# Notebook: A Minibinder for a Group II Intron Maturase-Specific Domain

The target is a group II intron maturase-specific domain-containing protein from unclassified Caballeronia; the sequence shown may be one domain of it.

Target sequence: MIKPARQSIQRFLRKLRGVVKGSAALRQDLLIRALNPLIRGWANYHRHVVAKQIFSAVGHAIWQCLWRWARHRHPSKGARWVQRKYFWTVGAQRWVFGTTTGKTLSTGKPELLTLYDIAS

Starting binder, the first template: SRRDRVFDLSSRQWEAADAFEAAGSDAGKRAAARRFRSLVREQLRLFTPGEPSEARVQEVAETIALVYNDRMLEYLQ

Co-folded model of the target and the binder:
Amino acid sequence: MIKPARQSIQRFLRKLRGVVKGSAALRQDLLIRALNPLIRGWANYHRHVVAKQIFSAVGHAIWQCLWRWARHRHPSKGARWVQRKYFWTVGAQRWVFGTTTGKTLSTGKPELLTLYDIAS
Amino acid sequence: SRRDRVFDLSSRQWEAADAFEAAGSDAGKRAAARRFRSLVREQLRLFTPGEPSEARVQEVAETIALVYNDRMLEYLQ
Repeated sequence: MIKPARQSIQRFLRKLRGVVKGSAALRQDLLIRALNPLIRGWANYHRHVVAKQIFSAVGHAIWQCLWRWARHRHPSKGARWVQRKYFWTVGAQRWVFGTTTGKTLSTGKPELLTLYDIAS
Repeated sequence: SRRDRVFDLSSRQWEAADAFEAAGSDAGKRAAARRFRSLVREQLRLFTPGEPSEARVQEVAETIALVYNDRMLEYLQ
């Protein structure tokens, strides 16, 4: 019982995996919009009872799930092609799962819809 | 590069998880789980100077395995 949140982590990641596997053909923007409320809600509820290192591990597990999703959609494409399609560099962060919204910021850069970073 | 290595290690972790599911024997499942854990250790070496503690490797491996299923978690003990 030293990790009372373990069952909650398991339930959360199983639900997230289920959504991702059920979304094999879904557009990336729709997938992000489905996932962000789940991630944000779980993170906000558990922020004070889960160690920061666990949030980091959970965030990596989510990222791993989405990398597999991306690769499975394009079995004939190389890894770098898939990386460039679904993952962006945002400031100092690399490998941010995201897509453009179709809008352009005042800086001339595209506006992005990104997956919520649980470890932030 | 470090970025390419991170994506490659992630793909190899999934390959180990797929091998776990495909294994027809307990021994095969144990071997796949050990490889999965070893790949997690390699990944942690990219993020932290020095050797990661075995407790940290175990904690991270157990957390990532939850994306896959409860059965692999049992084989990581």

Every structure and every binding outcome below was computed, and no laboratory affinity measurement stands behind any of them.

## Helix 1 and its neighbors on helices 3 and 4

Step 1 joined two substitutions, S10→I/D70→E. Seemingly, the variant's predicted affinity for the target was lower than the template's, so the template stood. On helix 1, S10 had touched target W63 and hydrogen-bonded to target Q64. I10 lay against W63, Q64 and W67 but could not replace that hydrogen bond. On helix 4, E70 kept the salt bridge to target R14 but lost D70's hydrogen bond to target Q10. The lost polar contacts may explain the drop, though the two changes cannot be separated.

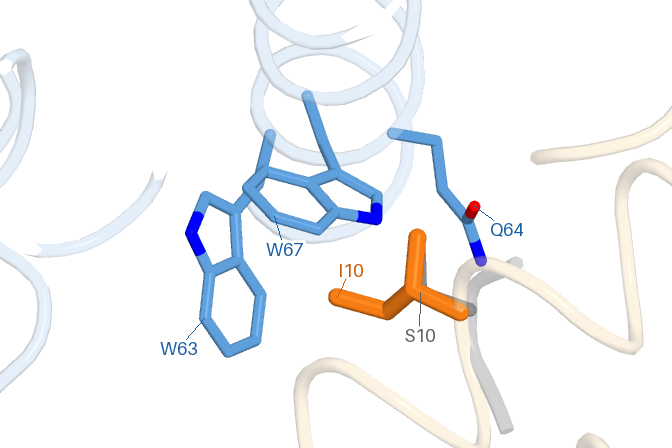
Close-up of S10→I, with the old side chain in gray, the new one in orange and target residues W63, Q64 and W67 in blue. In every panel, a dashed line is a polar contact in that particular model; a bond that most other predictions lack is treated as absent in the text.

Step 2 tried E59→A/L73→F. In the prediction, the pair left the binder about as sticky toward the target as before, and the template was kept. E59, on helix 3, had rested against target I54; A59 made only slight contact with Q53 and A57. On helix 4, F73 covered target R6 more fully than L73 had. Elsewhere, binder E62 lost its salt bridge to R6. Gains and losses may have roughly cancelled.

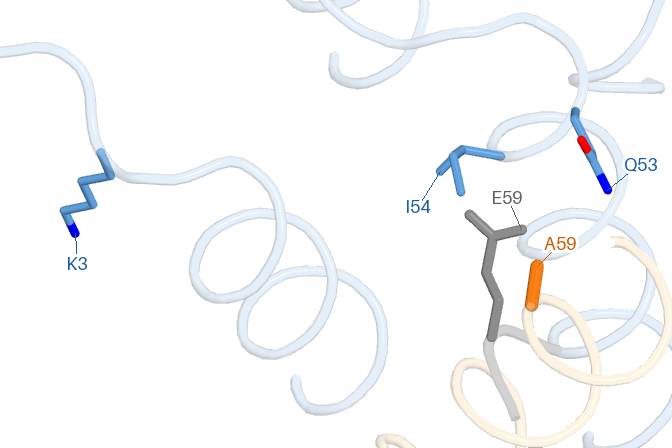
Close-up of E59→A, with target residues K3, Q53 and I54.

Step 3 brought S10→L/R56→Q. The pair weakened binding by a wide margin, according to the prediction, and was not carried forward. The whole binder moved in the model. L10 now sat against target S56, A57 and H60, without the hydrogen bond to Q64, while Q56 on helix 3 held no lasting contact where R56 had touched target Q53. Binder D4 also lost its salt bridge to target R80. A bulky, greasy side chain at position 10 may fit this polar spot poorly, but R56→Q changed too.

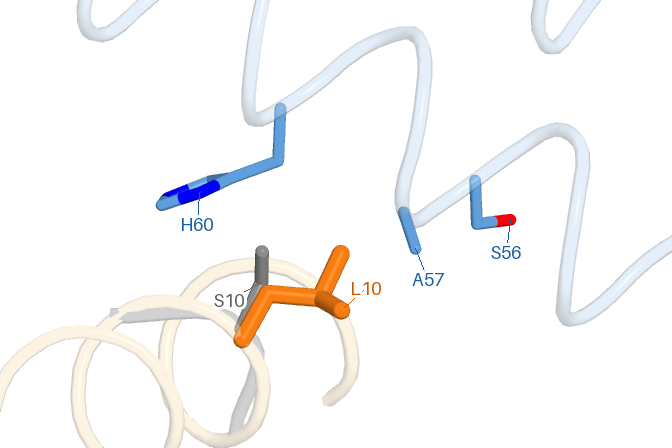
Close-up of S10→L, with the old binder laid onto the new pose and target residues S56, A57 and H60.

Step 4 changed two helix 3 residues, R56→E/I64→L. Against the target, the pair made for a far worse binder by prediction, so the template stayed. R56 had rested on target Q53, and I64 on target H60 and A61. The modelled placement of the variant was too uncertain to read new contacts from, so the contacts cannot explain the fall or say which substitution mattered more.

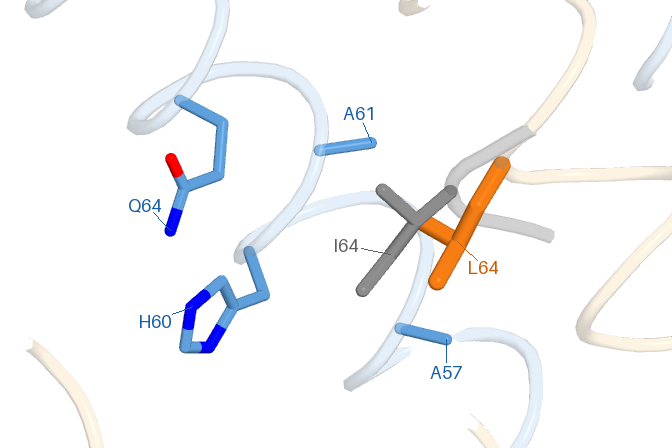
Close-up of I64→L, with target residues A57, H60, A61 and Q64.

## The aromatic face of helix 1 and the greasy face of helix 3

Step 5 combined F7→S/W14→Y, both on helix 1. Against the target, the variant was predicted to perform far worse than the template, which remained in place. F7 had been surrounded by target W63, W67, Q83, F87 and W95; W14 had covered target Q64 and R68 and hydrogen-bonded to the backbone of Q64. No reliable pose emerged for the variant. Serine is too small and polar to replace phenylalanine among those aromatic residues, which may have contributed, but W14→Y was not tested apart from it.

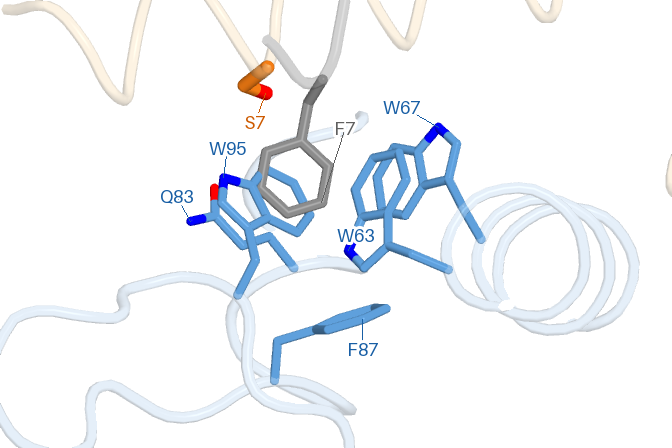
Close-up of F7→S, with target residues W63, W67, Q83, F87 and W95.

Step 6 made one substitution, L66→S, on helix 3. Seemingly, the variant's predicted affinity was far lower than the template's, and L66 was retained. L66 had nestled against target I9, Q10 and L13. In a different modelled pose, S66 touched target R6 instead. Serine offers little greasy surface to I9 and L13, a likely reason for the loss.

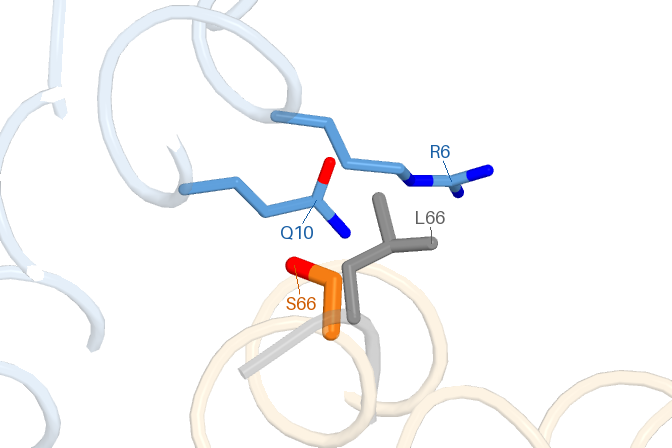
Close-up of L66→S, with the old binder laid onto the new pose and target residues R6 and Q10.

Step 7 paired E59→K/I64→P on helix 3. The computation rendered the binder far less sticky toward the target, and the template did not change. E59 had touched target I54, while I64 had covered H60 and A61. The variant's position on the target could not be modelled with confidence. Proline tends to disrupt helices, so I64→P may have been damaging, but the pair does not isolate it from the charge reversal at 59.

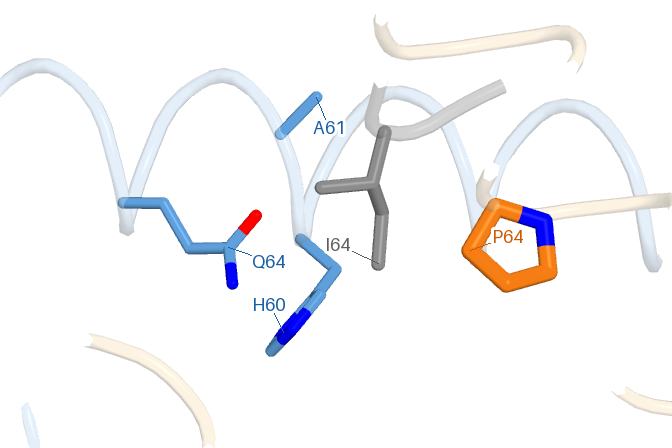
Close-up of I64→P, with target residues H60, A61 and Q64.

Step 8 tested S10→V/D18→Q on helix 1. The pair was predicted to weaken binding strongly, and neither substitution was kept. V10 still lay against target W63 and Q64, but the hydrogen bond to Q64 was gone. D18 had formed a salt bridge with target R68; Q18, being uncharged, could not, and made no stable contact. Binder R3 and V6 also came away from target W95. Lost polar pairing is a plausible cause, shared between the two positions.

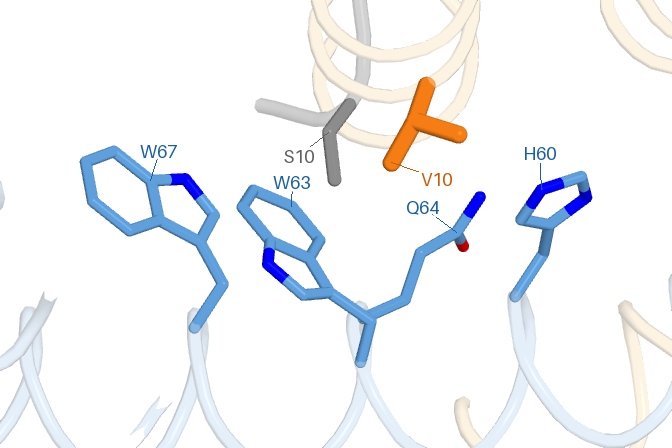
Close-up of S10→V, with target residues H60, W63, Q64 and W67.

## Position 14 and the core of helix 3

Step 9 made the single substitution W14→N on helix 1. Against the target, it made for a far better binder by prediction, and N14 entered the template. W14 had covered target Q64 and R68 and hydrogen-bonded to the backbone of Q64. N14 kept only the contact with R68, while binder Y68 now also lay against R68 and D70 against target R14. The smaller, polar asparagine may have made room for Y68, though the contacts alone do not account for so large a gain.

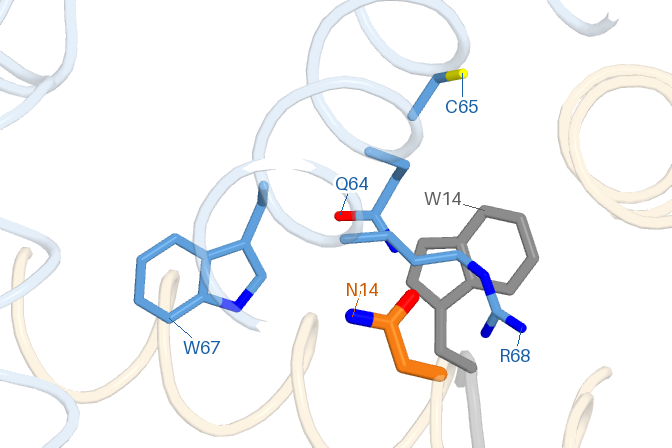
Close-up of W14→N, with target residues Q64, C65, W67 and R68.

Step 10 placed L66→T in the new template. The variant was predicted to perform far worse than that template and was dropped. T66 kept the contacts with target Q10 and L13, as well as the hydrogen bond from its backbone to R17. Binder I64 lost its contact with target A61, and F7 its contact with Q83. Threonine is more polar than leucine and offers less greasy surface, which may matter here, but the contacts at 66 itself do not show the cost.

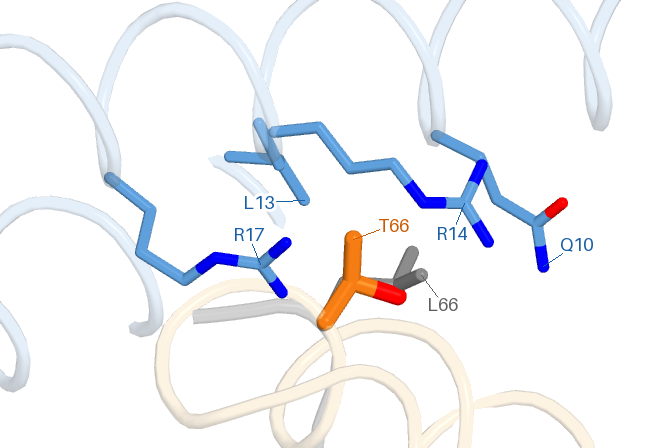
Close-up of L66→T, with target residues Q10, L13, R14 and R17.

Step 11 joined I64→A/L66→F on helix 3. Seemingly, the variant's predicted affinity was far lower than the template's, so both original residues stayed. I64 had rested on target A61 and Q64, and L66 on Q10 and L13. With no dependable pose, the new contacts were unknown. Alanine is smaller than isoleucine and phenylalanine larger than leucine, so poorer filling is possible, but the pair leaves the blame undivided.

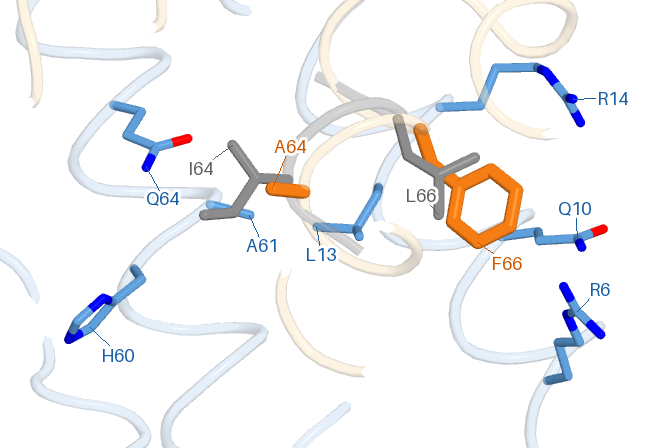
Close-up of L66→F and I64→A, with target residues R6, Q10, L13, R14, H60, A61 and Q64.

## The outer edge of helix 3 and the polar contacts of helix 1

Step 12 introduced E59→F/E62→Q on helix 3. In the prediction, the pair rendered the binder stickier toward the target, and both substitutions joined the template. E59 had only grazed target I54; F59 covered I54 and A57. Q62 replaced E62's salt bridge to target R6 with a hydrogen bond. Added greasy contact from F59 is a reasonable explanation, though E62→Q may have helped as well.

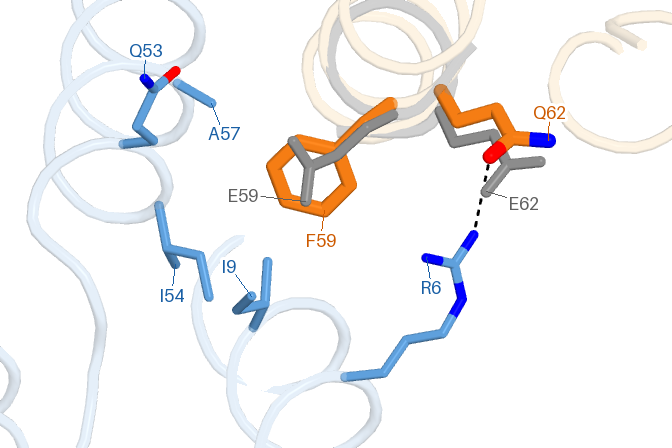
Close-up of E59→F and E62→Q, with target residues R6, I9, Q53, I54 and A57.

Step 13 combined S11→E/Q62→V. The pair was predicted to weaken binding, and the template was unchanged. On helix 1, S11 had hydrogen-bonded to target W67 and R71. E11 kept the bond to W67 and gained a salt bridge to R71. On helix 3, V62 lost Q62's hydrogen bond to target R6, which valine's side chain cannot make. That loss may have outweighed the gain at 11, but the pair does not prove it.

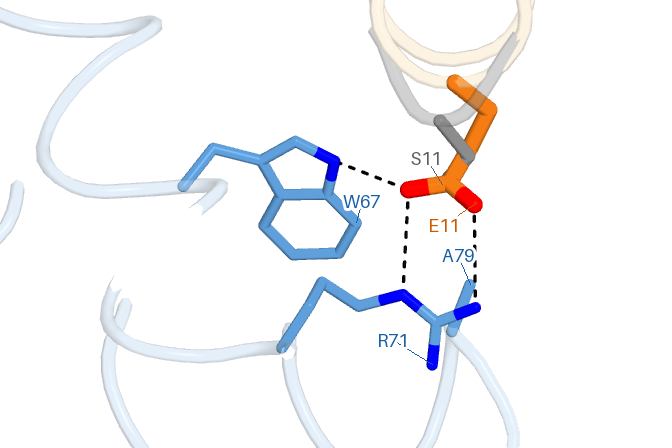
Close-up of S11→E, with target residues W67, R71 and A79.

Step 14 was R3→G alone, near the start of helix 1. Against the target, it made for a worse binder by prediction, and R3 was kept. The side chain of R3 had hydrogen-bonded to the backbone of target R94 and lain against that residue. G3 had only a backbone hydrogen bond to target W95. Nearby, binder V6 lost W95 and F7 lost F87. Glycine has no side chain with which to replace arginine's contacts, a likely reason for the decline.

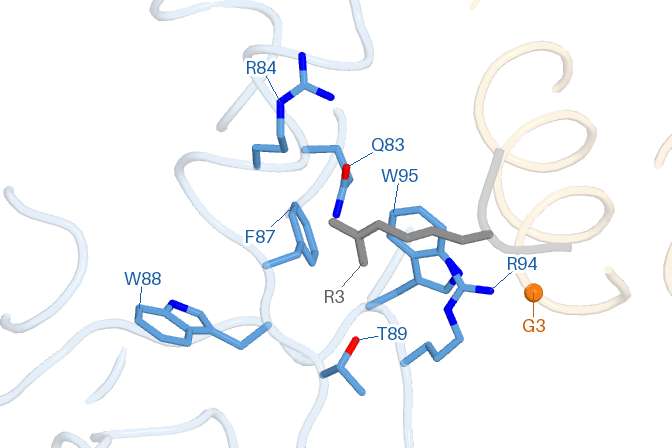
Close-up of R3→G, with target residues Q83, R84, F87, W88, T89, R94 and W95.

Step 15 paired S11→D/Q43→Y. The variant was predicted to perform better than the template and replaced it. On helix 1, D11 kept the hydrogen bond to target W67 and formed a salt bridge with R71. On helix 2, Q43 had made little contact with target Q64; Y43 both covered and hydrogen-bonded to target H60. The opposite charges at 11 and the added aromatic contact at 43 both suit their surroundings, but their shares cannot be separated.

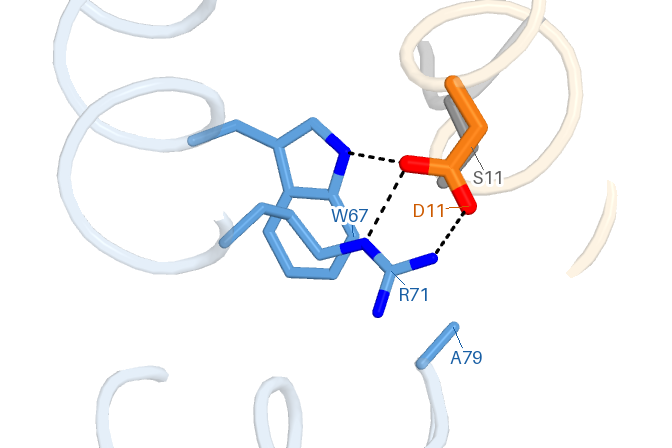
Close-up of S11→D, with target residues W67, R71 and A79.

Step 16 tried F7→D/T63→I. Seemingly, the variant's predicted affinity was lower than the template's, and neither substitution was adopted. On helix 1, D7 gained a salt bridge to target R80 but gave up F7's contacts with W63, Q83 and F87. On helix 3, I63 touched the same target residues, A57 and V58, as T63 had. A charged side chain probably suits the aromatic pocket less well than phenylalanine, though T63→I came with it.

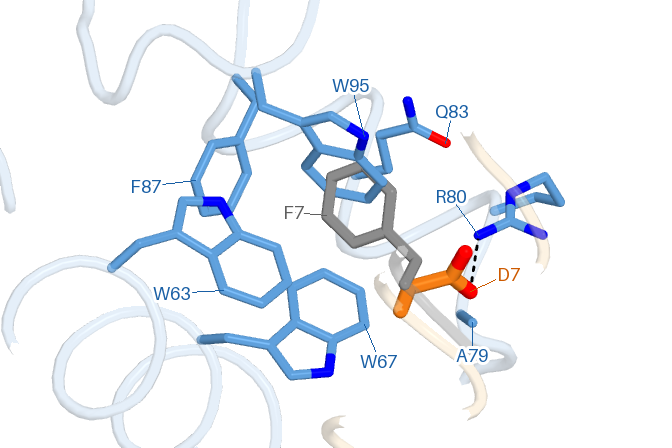
Close-up of F7→D, with target residues W63, W67, A79, R80, Q83, F87 and W95.

## The final binder and what this target wants

The overall best was the template from step 15, carrying W14→N, E59→F, E62→Q, S11→D and Q43→Y. It was predicted to bind far better than the starting design.

Final binder: SRRDRVFDLSDRQNEAADAFEAAGSDAGKRAAARRFRSLVREYLRLFTPGEPSEARVQFVAQTIALVYNDRMLEYLQ

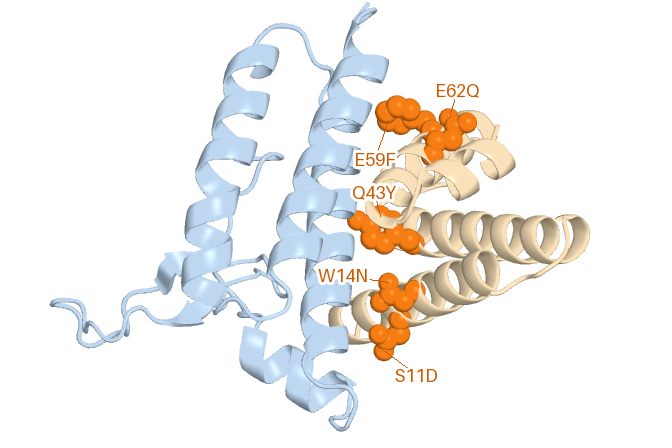
The whole final complex, with the target in pale blue, the binder in pale orange and the side chains that differ from the start as orange spheres.

The predictions favor a greasy core edged with polar and charged contacts. Leucine at 66 is the clearest requirement: serine and threonine each cost much on their own. Phenylalanine at 7 fits the target's aromatic cluster, and both polar replacements fell in pairs. Isoleucine at 64 also looks worth keeping, though every change there came with another.

On helix 1, asparagine at 14 beat tryptophan by itself, and arginine at 3 beat glycine. Serine at 10 seems better than isoleucine, leucine or valine, all tested in pairs. Aspartate at 11 and tyrosine at 43 did well together, facing R71 and H60. At 59, phenylalanine rose alongside glutamine at 62, which can hydrogen-bond to R6.

Avoid stripping greasy side chains from 7 and 66, placing greasy ones at 10, or putting proline at 64. Keeping acids at 18 and 70, opposite target arginines, is a sensible but less certain choice, since neither was changed alone.